Editing an antibody Fv against a Clostridium pasteurianum glutaredoxin-like protein

The target was the uncharacterized glutaredoxin-like 8.6 kDa protein in the rubredoxin operon of Clostridium pasteurianum: MIKIYSTPTCPWCKKTKEYLKSKNIDFVDVNVADDMKEREEMRSLSKQSGVPVINIDGNIIVGFNKAEIDKLIEK

The starting Fv, with heavy (HC) and light (LC) chains each numbered sequentially: VH: EVQLVQSGAEVKKPGESLKISCKGSGYTFTDYLIGWVRQMPGKGLEWMGMIYPDDSEIYYSEKFKVQVTISADKSISTAYLQWSSLKASDTAMYYCARVITNVFKPIDYWGQGTLVTVSS VL: DIVMTQTPLSLSVTPGQPASISCRSSQSLLYEGLADVLHWYLQKPGQSPQLLIYEVSLRASGVPDRFSGSGSGTDFTLKISRVEAEDVGVYYCMQSLQLPFTFGQGTKVEIK

Folding the sequences together gives this model.
């Protein structure tokens, strides 16, 4: 289960989604600009408010960290 | 541990070229932006620009866009700041800085600084 | 460009006493309802700057809890509840909401 917390105008969020799509990986995209419950969840998991935040099977990544994504996806 | 190690102090004359370096270690270099910040003697901090080493996209401050060239070599985890023709007004301390790749873009680590002195 | 204005530009503080630094931005720093994009840095004498507080009020790793940040929109405050000798230096606020990133002028904190 891969979940991305994002906003529509976030360039790094776009890069993250494009990267996952390029590897044919499914994910749930959540817009935290208009969903307070999901925003609070993101803050709780990552201990900060900046997007993107990526949850890969309970592992939290703050920002577009391609190498960290690769590590978690491949095992 | 995260470290940004910059090249040593430089003493130059006006009109000379210069390329200073910033080597990142203790993290995946291509996962972060590297920025450059100028501090003129006795003055505050000025953001000059930053580079995303993964794809070499560069974001310049308009003030510095034609004055310097920012580059990186990701194979050796190193970013560069370069002048083709130094002026006395380029005398300053130059810091490299690691910037998080999110919308808030905080600077979380700084290099030790490179003092550049340009005098005739 | 977003102009960041700090007051005061200089503080002389007796050890153990509180200090307060104000930072004002020329426009709102709120990013899409999430948070204000305002950070604080400390440059100790002879050293490079270091991240002190990010996102207005979140302390960076290793920063003691005598440092606190508050504020929203255009008005922000850094407080030191009890100034210690090691807190001497220049404090800068910075916005990274939009390019170019901009810093305040700096506030020099000294021990008297």
């Amino acid at each position: 289960m891969i979940k991305i917390y994002s906003t529509p105008t976030c360039p790094w969020c776009k890069k993250t989604k494009e990267y996952l799509k390029s590897k044919n990986i499914d994910f749930v995209d959540v817009n935290v600009a208009d969903d307070m419950k999901e925003r609070e969840e993101m803050r709780s998991l990552s201990k900060q408010s900046g997007v993107p935040v990526i949850n890969i099977d309970g592992n939290i990544i703050v920002g577009f960290n391609k190498a960290e994504i690769d590590k978690l996806i491949e095992k | 541990e995260v470290q940004l190690v910059q090249s040593g102090a430089e003493v130059k004359k006006p009109g000379e070229s210069l390329k200073i370096s910033c080597k990142g270690s203790g993290y995946t270099f291509t996962d972060y932006l590297i920025g450059w910040v100028r501090q003129m003697p006795g003055k505050g901090l000025e953001w000059m620009g930053m580079i995303y080493p993964d794809d070499s996209e560069i974001y310049y401050s308009e003030k510095f866009k034609v004055q310097v060239t920012i580059s990186a070599d990701k194979s050796i985890s190193t970013a560069y700041l370069q002048w083709s023709s130094l002026k006395a007004s380029d005398t300053a301390m130059y810091y490299c800085a690691r910037v998080i790749t999110n919308v808030f873009k905080p600077i979380d680590y700084w290099g030790q600084g490179t003092l550049v002195t340009v005098s005739s | 460009d977003i102009v960041m204005t700090q007051t005061p530009l200089s503080l002389s503080v007796t050890p153990g006493q509180p200090a307060s630094i104000s930072c004002r931005s020329s426009q709102s720093l709120l990013y899409e309802g999430l948070a204000d994009v305002l950070h604080w840095y400390l440059q100790k004498p002879g050293q490079s700057p270091q991240l002190l507080i990010y996102e207005v009020s979140l302390r960076a790793s290793g920063v003691p809890d005598r440092f606190s940040g508050s504020g929203s929109g255009t008005d922000f405050t850094l407080k030191i509840s009890r100034v210690e000798a090691e807190d001497v230096g220049v404090y800068y606020c910075m916005q990274s909401l939009q390019l170019p990133f901009t810093f305040g002028q700096g506030t020099k904190v000294e021990i008297k």

All structures and binding effects here were predicted rather than measured, so experiments might show something different.

1. With HC p.Thr101Ala + LC p.Glu32Leu, the modelled interface deteriorated. HC Ala101 still touched target Trp12 and bonded backbone to backbone with target Phe64, but lacked threonine's side-chain hydrogen bond. LC Leu32 exchanged a hydrogen bond and packing at target Thr9 for contact with Thr7. Either edit could have been responsible, and the starting design remained the current lead.

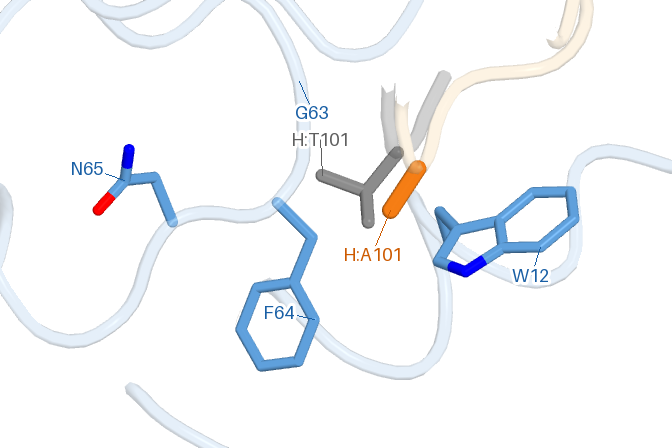
HC p.Thr101Ala, with the old side chain gray, the new one orange, and target Trp12, Gly63, Phe64 and Asn65 blue. These views use one predicted model apiece and draw its polar contacts as dashes; the text counts only contacts that most of the models share.

2. HC p.Thr101Trp + LC p.Leu34Glu made the modelled interface deteriorate sharply. The new residues could not be placed reliably. Tryptophan may have crowded the space beside target Trp12, or glutamate may have suited the nonpolar patch at target Val32 and Val51 less well than leucine had.

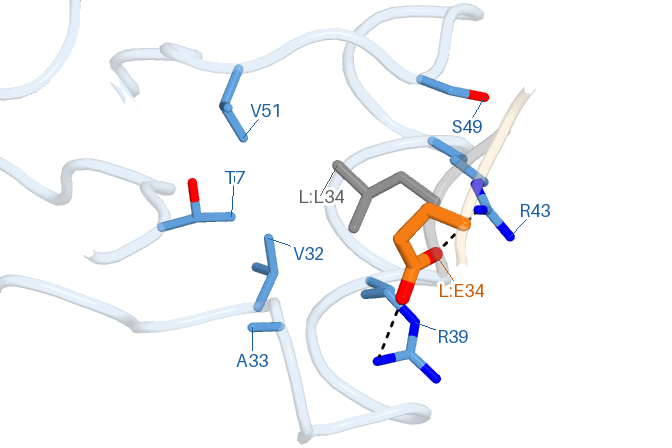
LC p.Leu34Glu among target residues including Thr7, Val32, Arg43 and Val51.

3. The modelled interface improved with HC p.Ile100Thr + HC p.Asn102Thr + LC p.Glu32Tyr. LC Tyr32 preserved the hydrogen bond to target Thr9 while resting against Thr7, Pro8 and Ala33, as a ring bearing a hydroxyl can. HC Thr102 packed against target Val62, which asparagine had only grazed, and HC position 100 stayed without a lasting contact. The added packing plausibly helped, though no edit was isolated. All three entered the current lead.

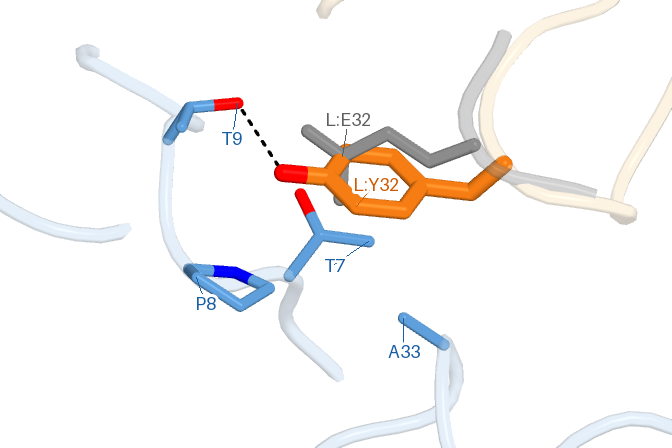
LC p.Glu32Tyr beside target Thr7, Pro8, Thr9 and Ala33.

4. After HC p.Val103Tyr + LC p.Ala35Gly + LC p.Leu99Tyr, the modelled interface deteriorated badly. HC Tyr103 kept the backbone bond to target Val51 and the contact with Cys10, but its packing moved from Val51 to Pro11. The LC edits made little or no contact, while LC Tyr32 lost its bond to target Thr9. A large ring may have fitted the valine site poorly, although glycine could also have loosened the LC loop.

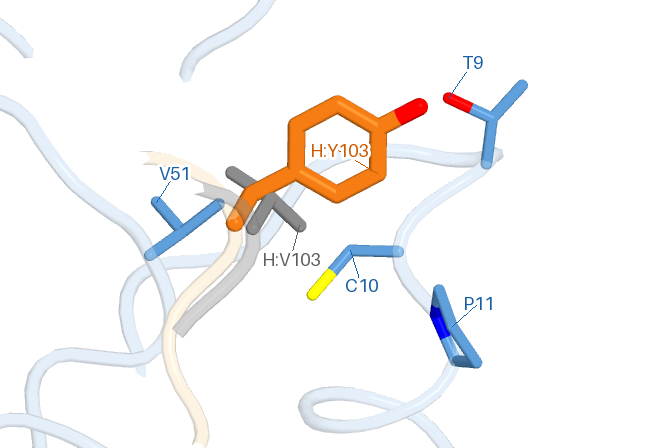
HC p.Val103Tyr with target Thr9, Cys10, Pro11 and Val51.

5. LC p.Gly33Tyr left the modelled interface about the same. Glycine's backbone had bonded to target Arg39, whereas tyrosine lay against Arg39 and bonded through its backbone to target Arg43. There seemed to be room for a ring but no net benefit, so the edit was not kept.

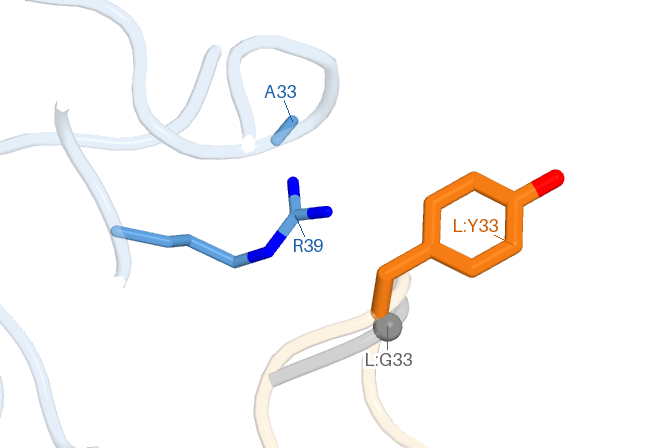
LC p.Gly33Tyr near target Ala33 and Arg39.

6. This step tried LC p.Leu58Asp, and the modelled interface deteriorated. Packing against target Gln48 gave way to a salt bridge with target Arg43, while LC Leu34 lost its backbone bond to that arginine and its contact with target Ser49. The charge pair apparently did not repay what it displaced.

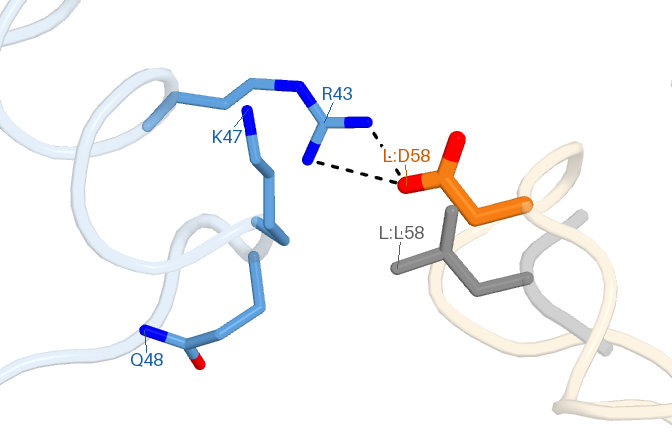
LC p.Leu58Asp with target Arg43, Lys47 and Gln48.

7. On its own, HC p.Thr101Gly caused a large deterioration in the modelled interface. The backbone bond to target Phe64 survived, but the side-chain contacts with target Trp12 and Phe64 vanished. HC Thr102 and Val103 also lost packing against target Val62 and Cys10, respectively. That suggested the side chain both filled space and steadied CDR-H3, jobs that flexible glycine could not do.

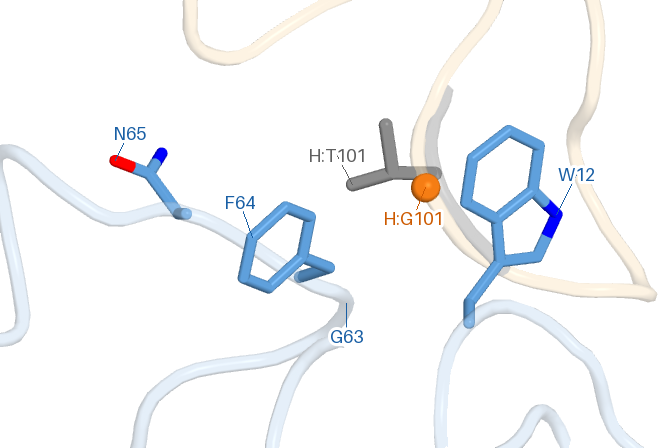
HC p.Thr101Gly beside target Trp12, Gly63, Phe64 and Asn65.

8. HC p.Asp55Trp + LC p.Tyr32Thr + LC p.Gly33Asp came next, and the modelled interface deteriorated severely. HC Trp55 touched target Lys15 and Phe64, but the salt bridge to Lys15 disappeared, as did that between HC Asp54 and target Lys66. LC Thr32 scarcely reached the target, while LC Asp33 kept the backbone bond to target Arg39. Lost charge pairing and lost tyrosine packing were both plausible causes.

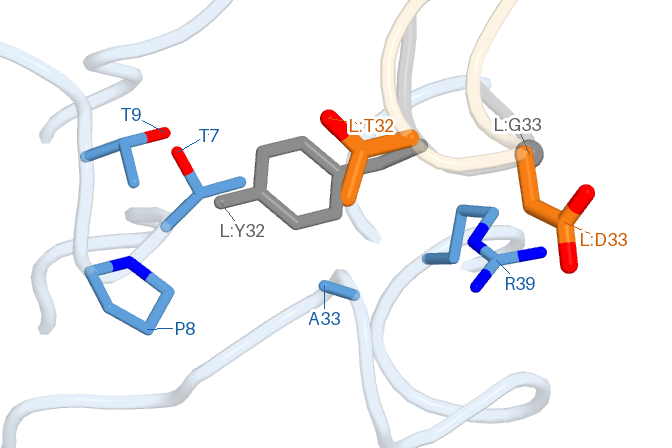
LC p.Tyr32Thr + LC p.Gly33Asp with target Thr7, Pro8, Thr9, Ala33 and Arg39.

9. With LC p.Tyr32Met, the modelled interface held steady. Methionine retained packing against target Thr7 and Ala33 without the Pro8 contact or Thr9 hydrogen bond. Covering this patch therefore seemed more important than that bond. Tyrosine stayed in the current lead.

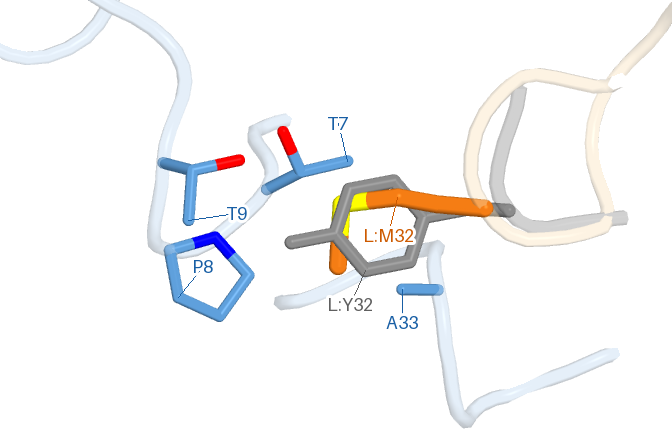
LC p.Tyr32Met near target Thr7, Pro8, Thr9 and Ala33.

10. The modelled interface deteriorated steeply under HC p.Leu33Tyr + LC p.Tyr32Thr. HC Tyr33 added a hydrogen bond to target Trp12, but HC Thr101 lost its packing there, and the salt bridges from HC Asp54 and Asp55 broke. LC Thr32 again gave up tyrosine's contacts. Threonine looked too short for that site, although it was never tested alone.

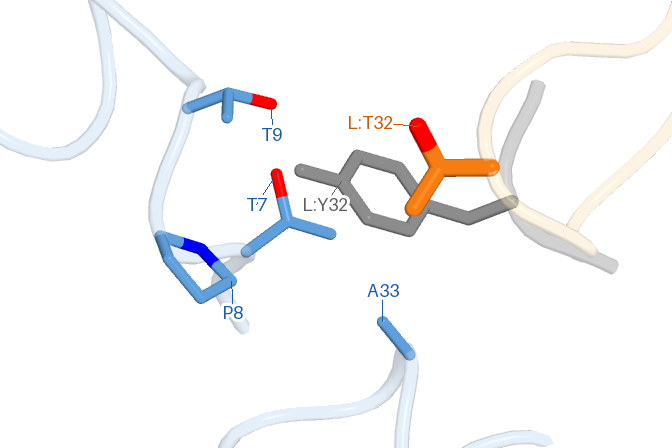
LC p.Tyr32Thr beside target Thr7, Pro8, Thr9 and Ala33.

11. Following HC p.Val103Pro, the modelled interface deteriorated. Valine had packed against target Cys10 and Val51 and bonded to the Val51 backbone, whereas proline only brushed Val51. HC Thr101 also lost its backbone-to-backbone bond with target Phe64. Proline's missing amide hydrogen and restricted geometry probably disrupted the loop's pairing with the target.

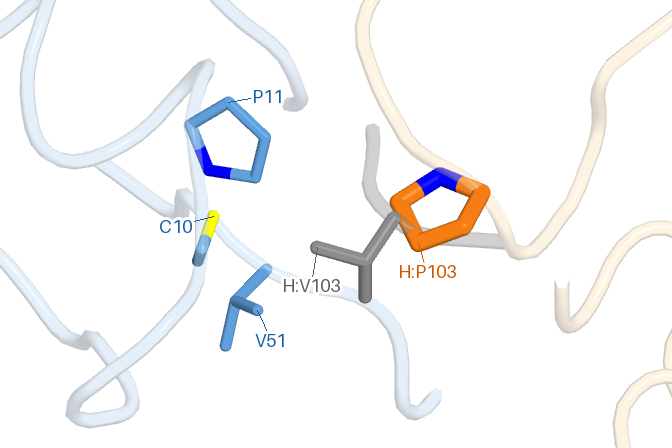
HC p.Val103Pro with target Cys10, Pro11 and Val51.

12. HC p.Tyr59Ile + LC p.Tyr32Leu + LC p.Leu34Met made no appreciable difference to the modelled interface. HC position 59 lost only a glancing contact with target Trp12. LC Leu32 still covered target Thr7 and Ala33, and LC Met34 kept the contacts with target Val32, Arg39 and Arg43. Sizeable nonpolar side chains appeared acceptable at both LC sites, but none of the edits was carried forward.

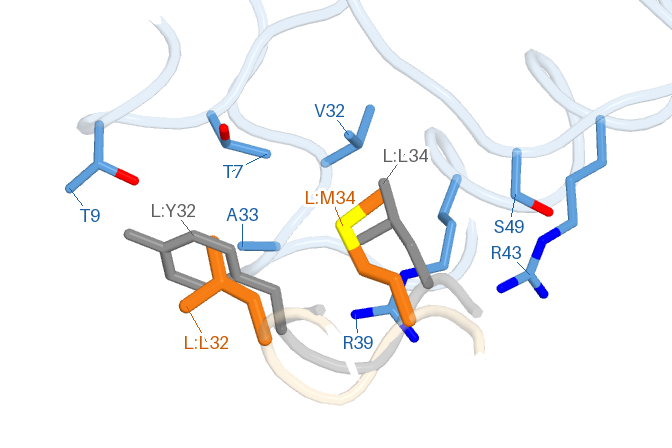
LC p.Tyr32Leu + LC p.Leu34Met among target residues including Thr7, Val32, Ala33, Arg39 and Arg43.

13. With HC p.Lys105Tyr + LC p.Leu99Tyr, the modelled interface improved. Lysine had hardly reached target Trp12, but HC Tyr105 packed against it and formed a hydrogen bond, a natural pairing for an aromatic hydroxyl and an indole. HC Thr102 also gained contact with target Val51. LC Tyr99 made no lasting contact, so the HC edit was the likelier contributor, though this was not isolated. Both joined the current lead.

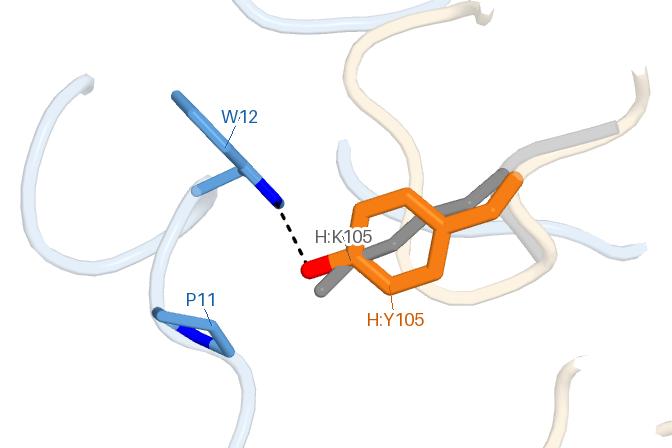
HC p.Lys105Tyr beside target Pro11 and Trp12.

14. LC p.Tyr31Gly left the modelled interface essentially unchanged. The hydrogen bond and packing at target Thr7 went, while LC Leu34 gained contact with target Val51 and LC Tyr54 with target Lys47 and Gln48. Those gains may have compensated, and the current lead stood.

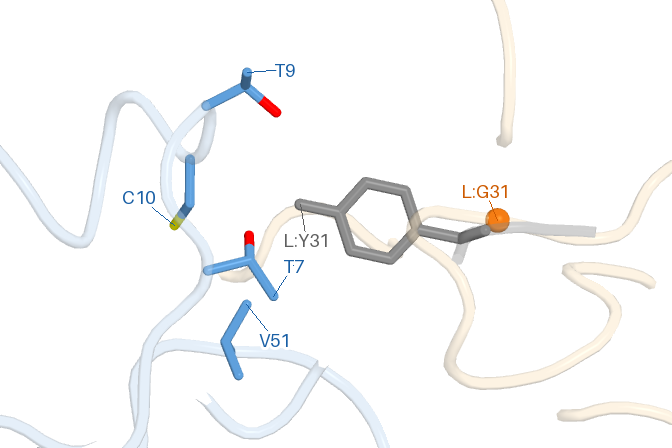
LC p.Tyr31Gly with target Thr7, Thr9, Cys10 and Val51.

15. This step combined HC p.Asp31Tyr + HC p.Thr102Phe + LC p.Tyr31Thr, and the modelled interface deteriorated greatly. No dependable arrangement emerged, leaving the new contacts unknown. HC Asp31 had bonded to the backbone of target Lys66 and Ala67, and HC Thr102 had sat against target Gly50, Val51 and Val62. An aromatic ring might have overfilled either site.

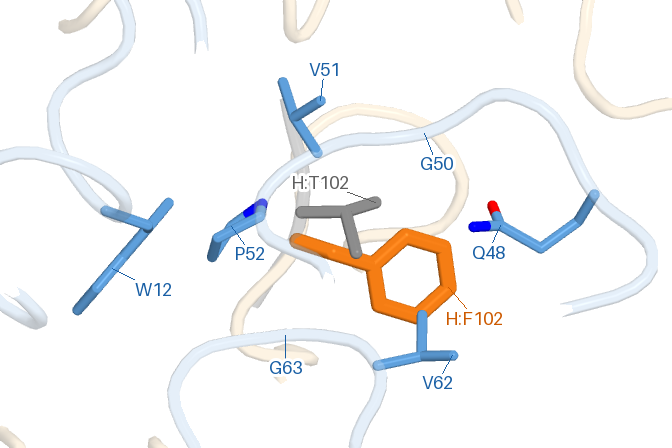
HC p.Thr102Phe among target residues including Gly50, Val51, Pro52 and Val62.

16. HC p.Leu33Gly + LC p.Gly33Glu made the modelled interface deteriorate. Removing the HC leucine removed its packing against target Trp12. LC Glu33 kept the backbone bond to target Arg39, adding packing there and a backbone bond to target Arg43. Lost nonpolar cover on the tryptophan may have outweighed those additions, but the edits were not separated.

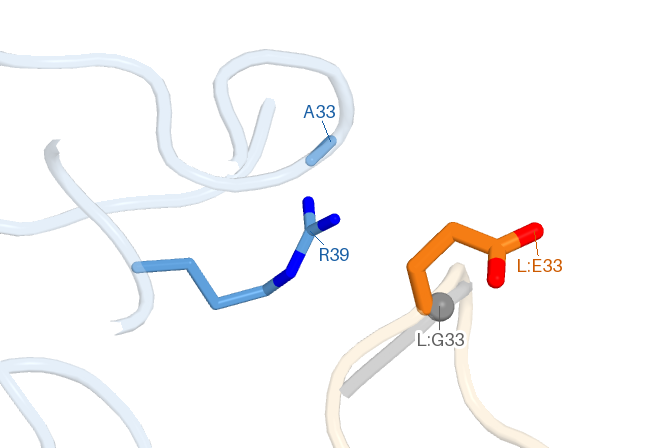
LC p.Gly33Glu near target Ala33 and Arg39.

17. After HC p.Thr101Val alone, the modelled interface improved. Valine kept the target Trp12 packing and the backbone-to-backbone bond with target Phe64, while losing threonine's other contacts with Phe64 and its hydrogen bond to target Asn65. The contacts alone did not explain the gain. Taken with the glycine, alanine and tryptophan steps, it suggested that a compact branched shape mattered, and that a methyl was easier to bury here than a hydroxyl. Valine entered the current lead.

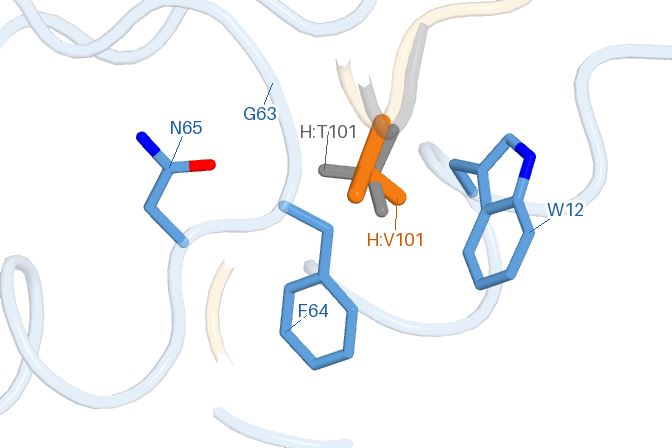
HC p.Thr101Val beside target Trp12, Gly63, Phe64 and Asn65.

18. With LC p.Tyr31Ser, the modelled interface was much the same. Serine lost tyrosine's contacts with target Thr7, and LC Tyr32 traded its contacts with target Thr7, Pro8 and Thr9 for a bond to target Asp34. LC Leu34 picked up target Thr7 and Val51, again suggesting an adaptable loop. The edit was not retained.

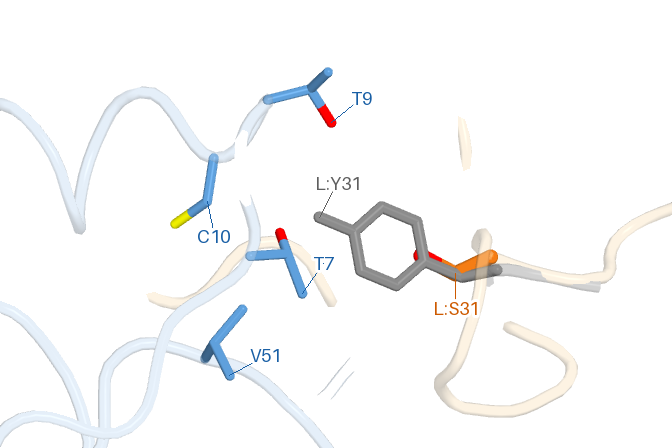
LC p.Tyr31Ser with target Thr7, Thr9, Cys10 and Val51.

19. HC p.Glu57Asp + LC p.Tyr31Val brought a major deterioration in the modelled interface. The shorter HC Asp57 lost the salt bridge to target Lys15, as did HC Asp55, and HC Leu33 came away from target Trp12. LC Val31 lost the contacts with target Thr7. Because glycine and serine had been tolerated there, the shortened HC acid was the stronger suspect, although a valine-specific penalty remained possible.

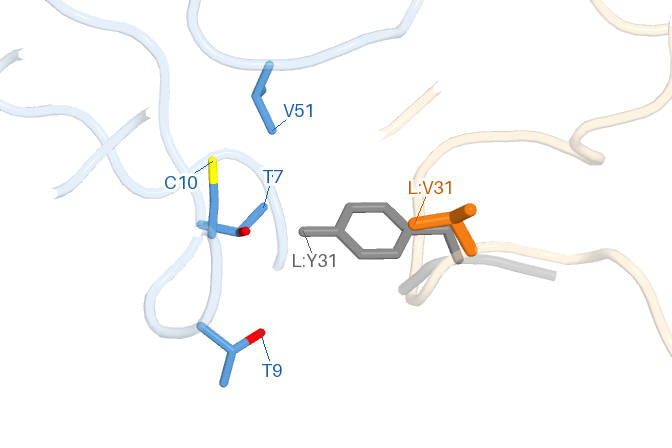
LC p.Tyr31Val near target Thr7, Thr9, Cys10 and Val51.

The best design came from step 17, and its modelled interface was confidently predicted and greatly improved over the start. It carried HC p.Ile100Thr + HC p.Thr101Val + HC p.Asn102Thr + HC p.Lys105Tyr + LC p.Glu32Tyr + LC p.Leu99Tyr.

Its sequence was: VH: EVQLVQSGAEVKKPGESLKISCKGSGYTFTDYLIGWVRQMPGKGLEWMGMIYPDDSEIYYSEKFKVQVTISADKSISTAYLQWSSLKASDTAMYYCARVTVTVFYPIDYWGQGTLVTVSS VL: DIVMTQTPLSLSVTPGQPASISCRSSQSLLYYGLADVLHWYLQKPGQSPQLLIYEVSLRASGVPDRFSGSGSGTDFTLKISRVEAEDVGVYYCMQSLQYPFTFGQGTKVEIK

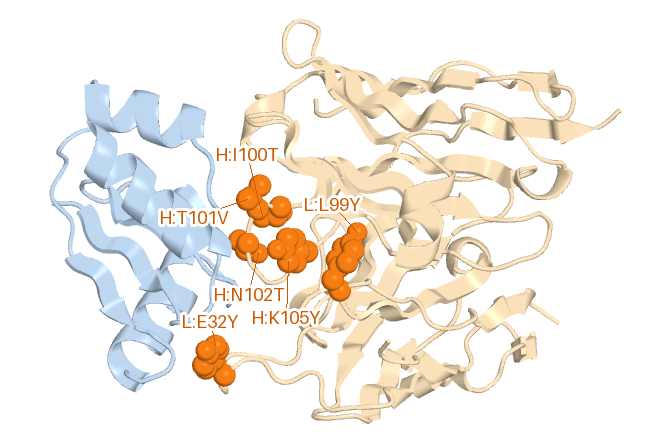
The whole final complex, with the target pale blue, the binder pale orange, and side chains that differ from the start as orange spheres.

The predictions favored a CDR-H3 with compact branched residues at HC 101 to 103, paired with the backbone of target Phe64 and Val51. They favored nonpolar and aromatic cover around target Trp12, supplied by residues including HC Leu33, Tyr52, Val101 and Tyr105. The best design also kept HC Asp31 against target Asn65 to Ala67, and acids at HC 54, 55 and 57 reaching target Lys66 and Lys15. On the LC, the favored choices were tyrosine or a sizeable nonpolar residue at 32, covering target Thr7 and Ala33, and leucine or methionine at 34. LC positions 31 and 33 were more forgiving.

The predictions disfavored glycine at HC 101, proline at HC 103 and aspartate at LC 58. Less certainly, since these came in combinations, they also disfavored large rings at HC 101 to 103, replacing HC Leu33, removing or shortening the CDR-H2 acids, threonine at LC 32 and glutamate at LC 34.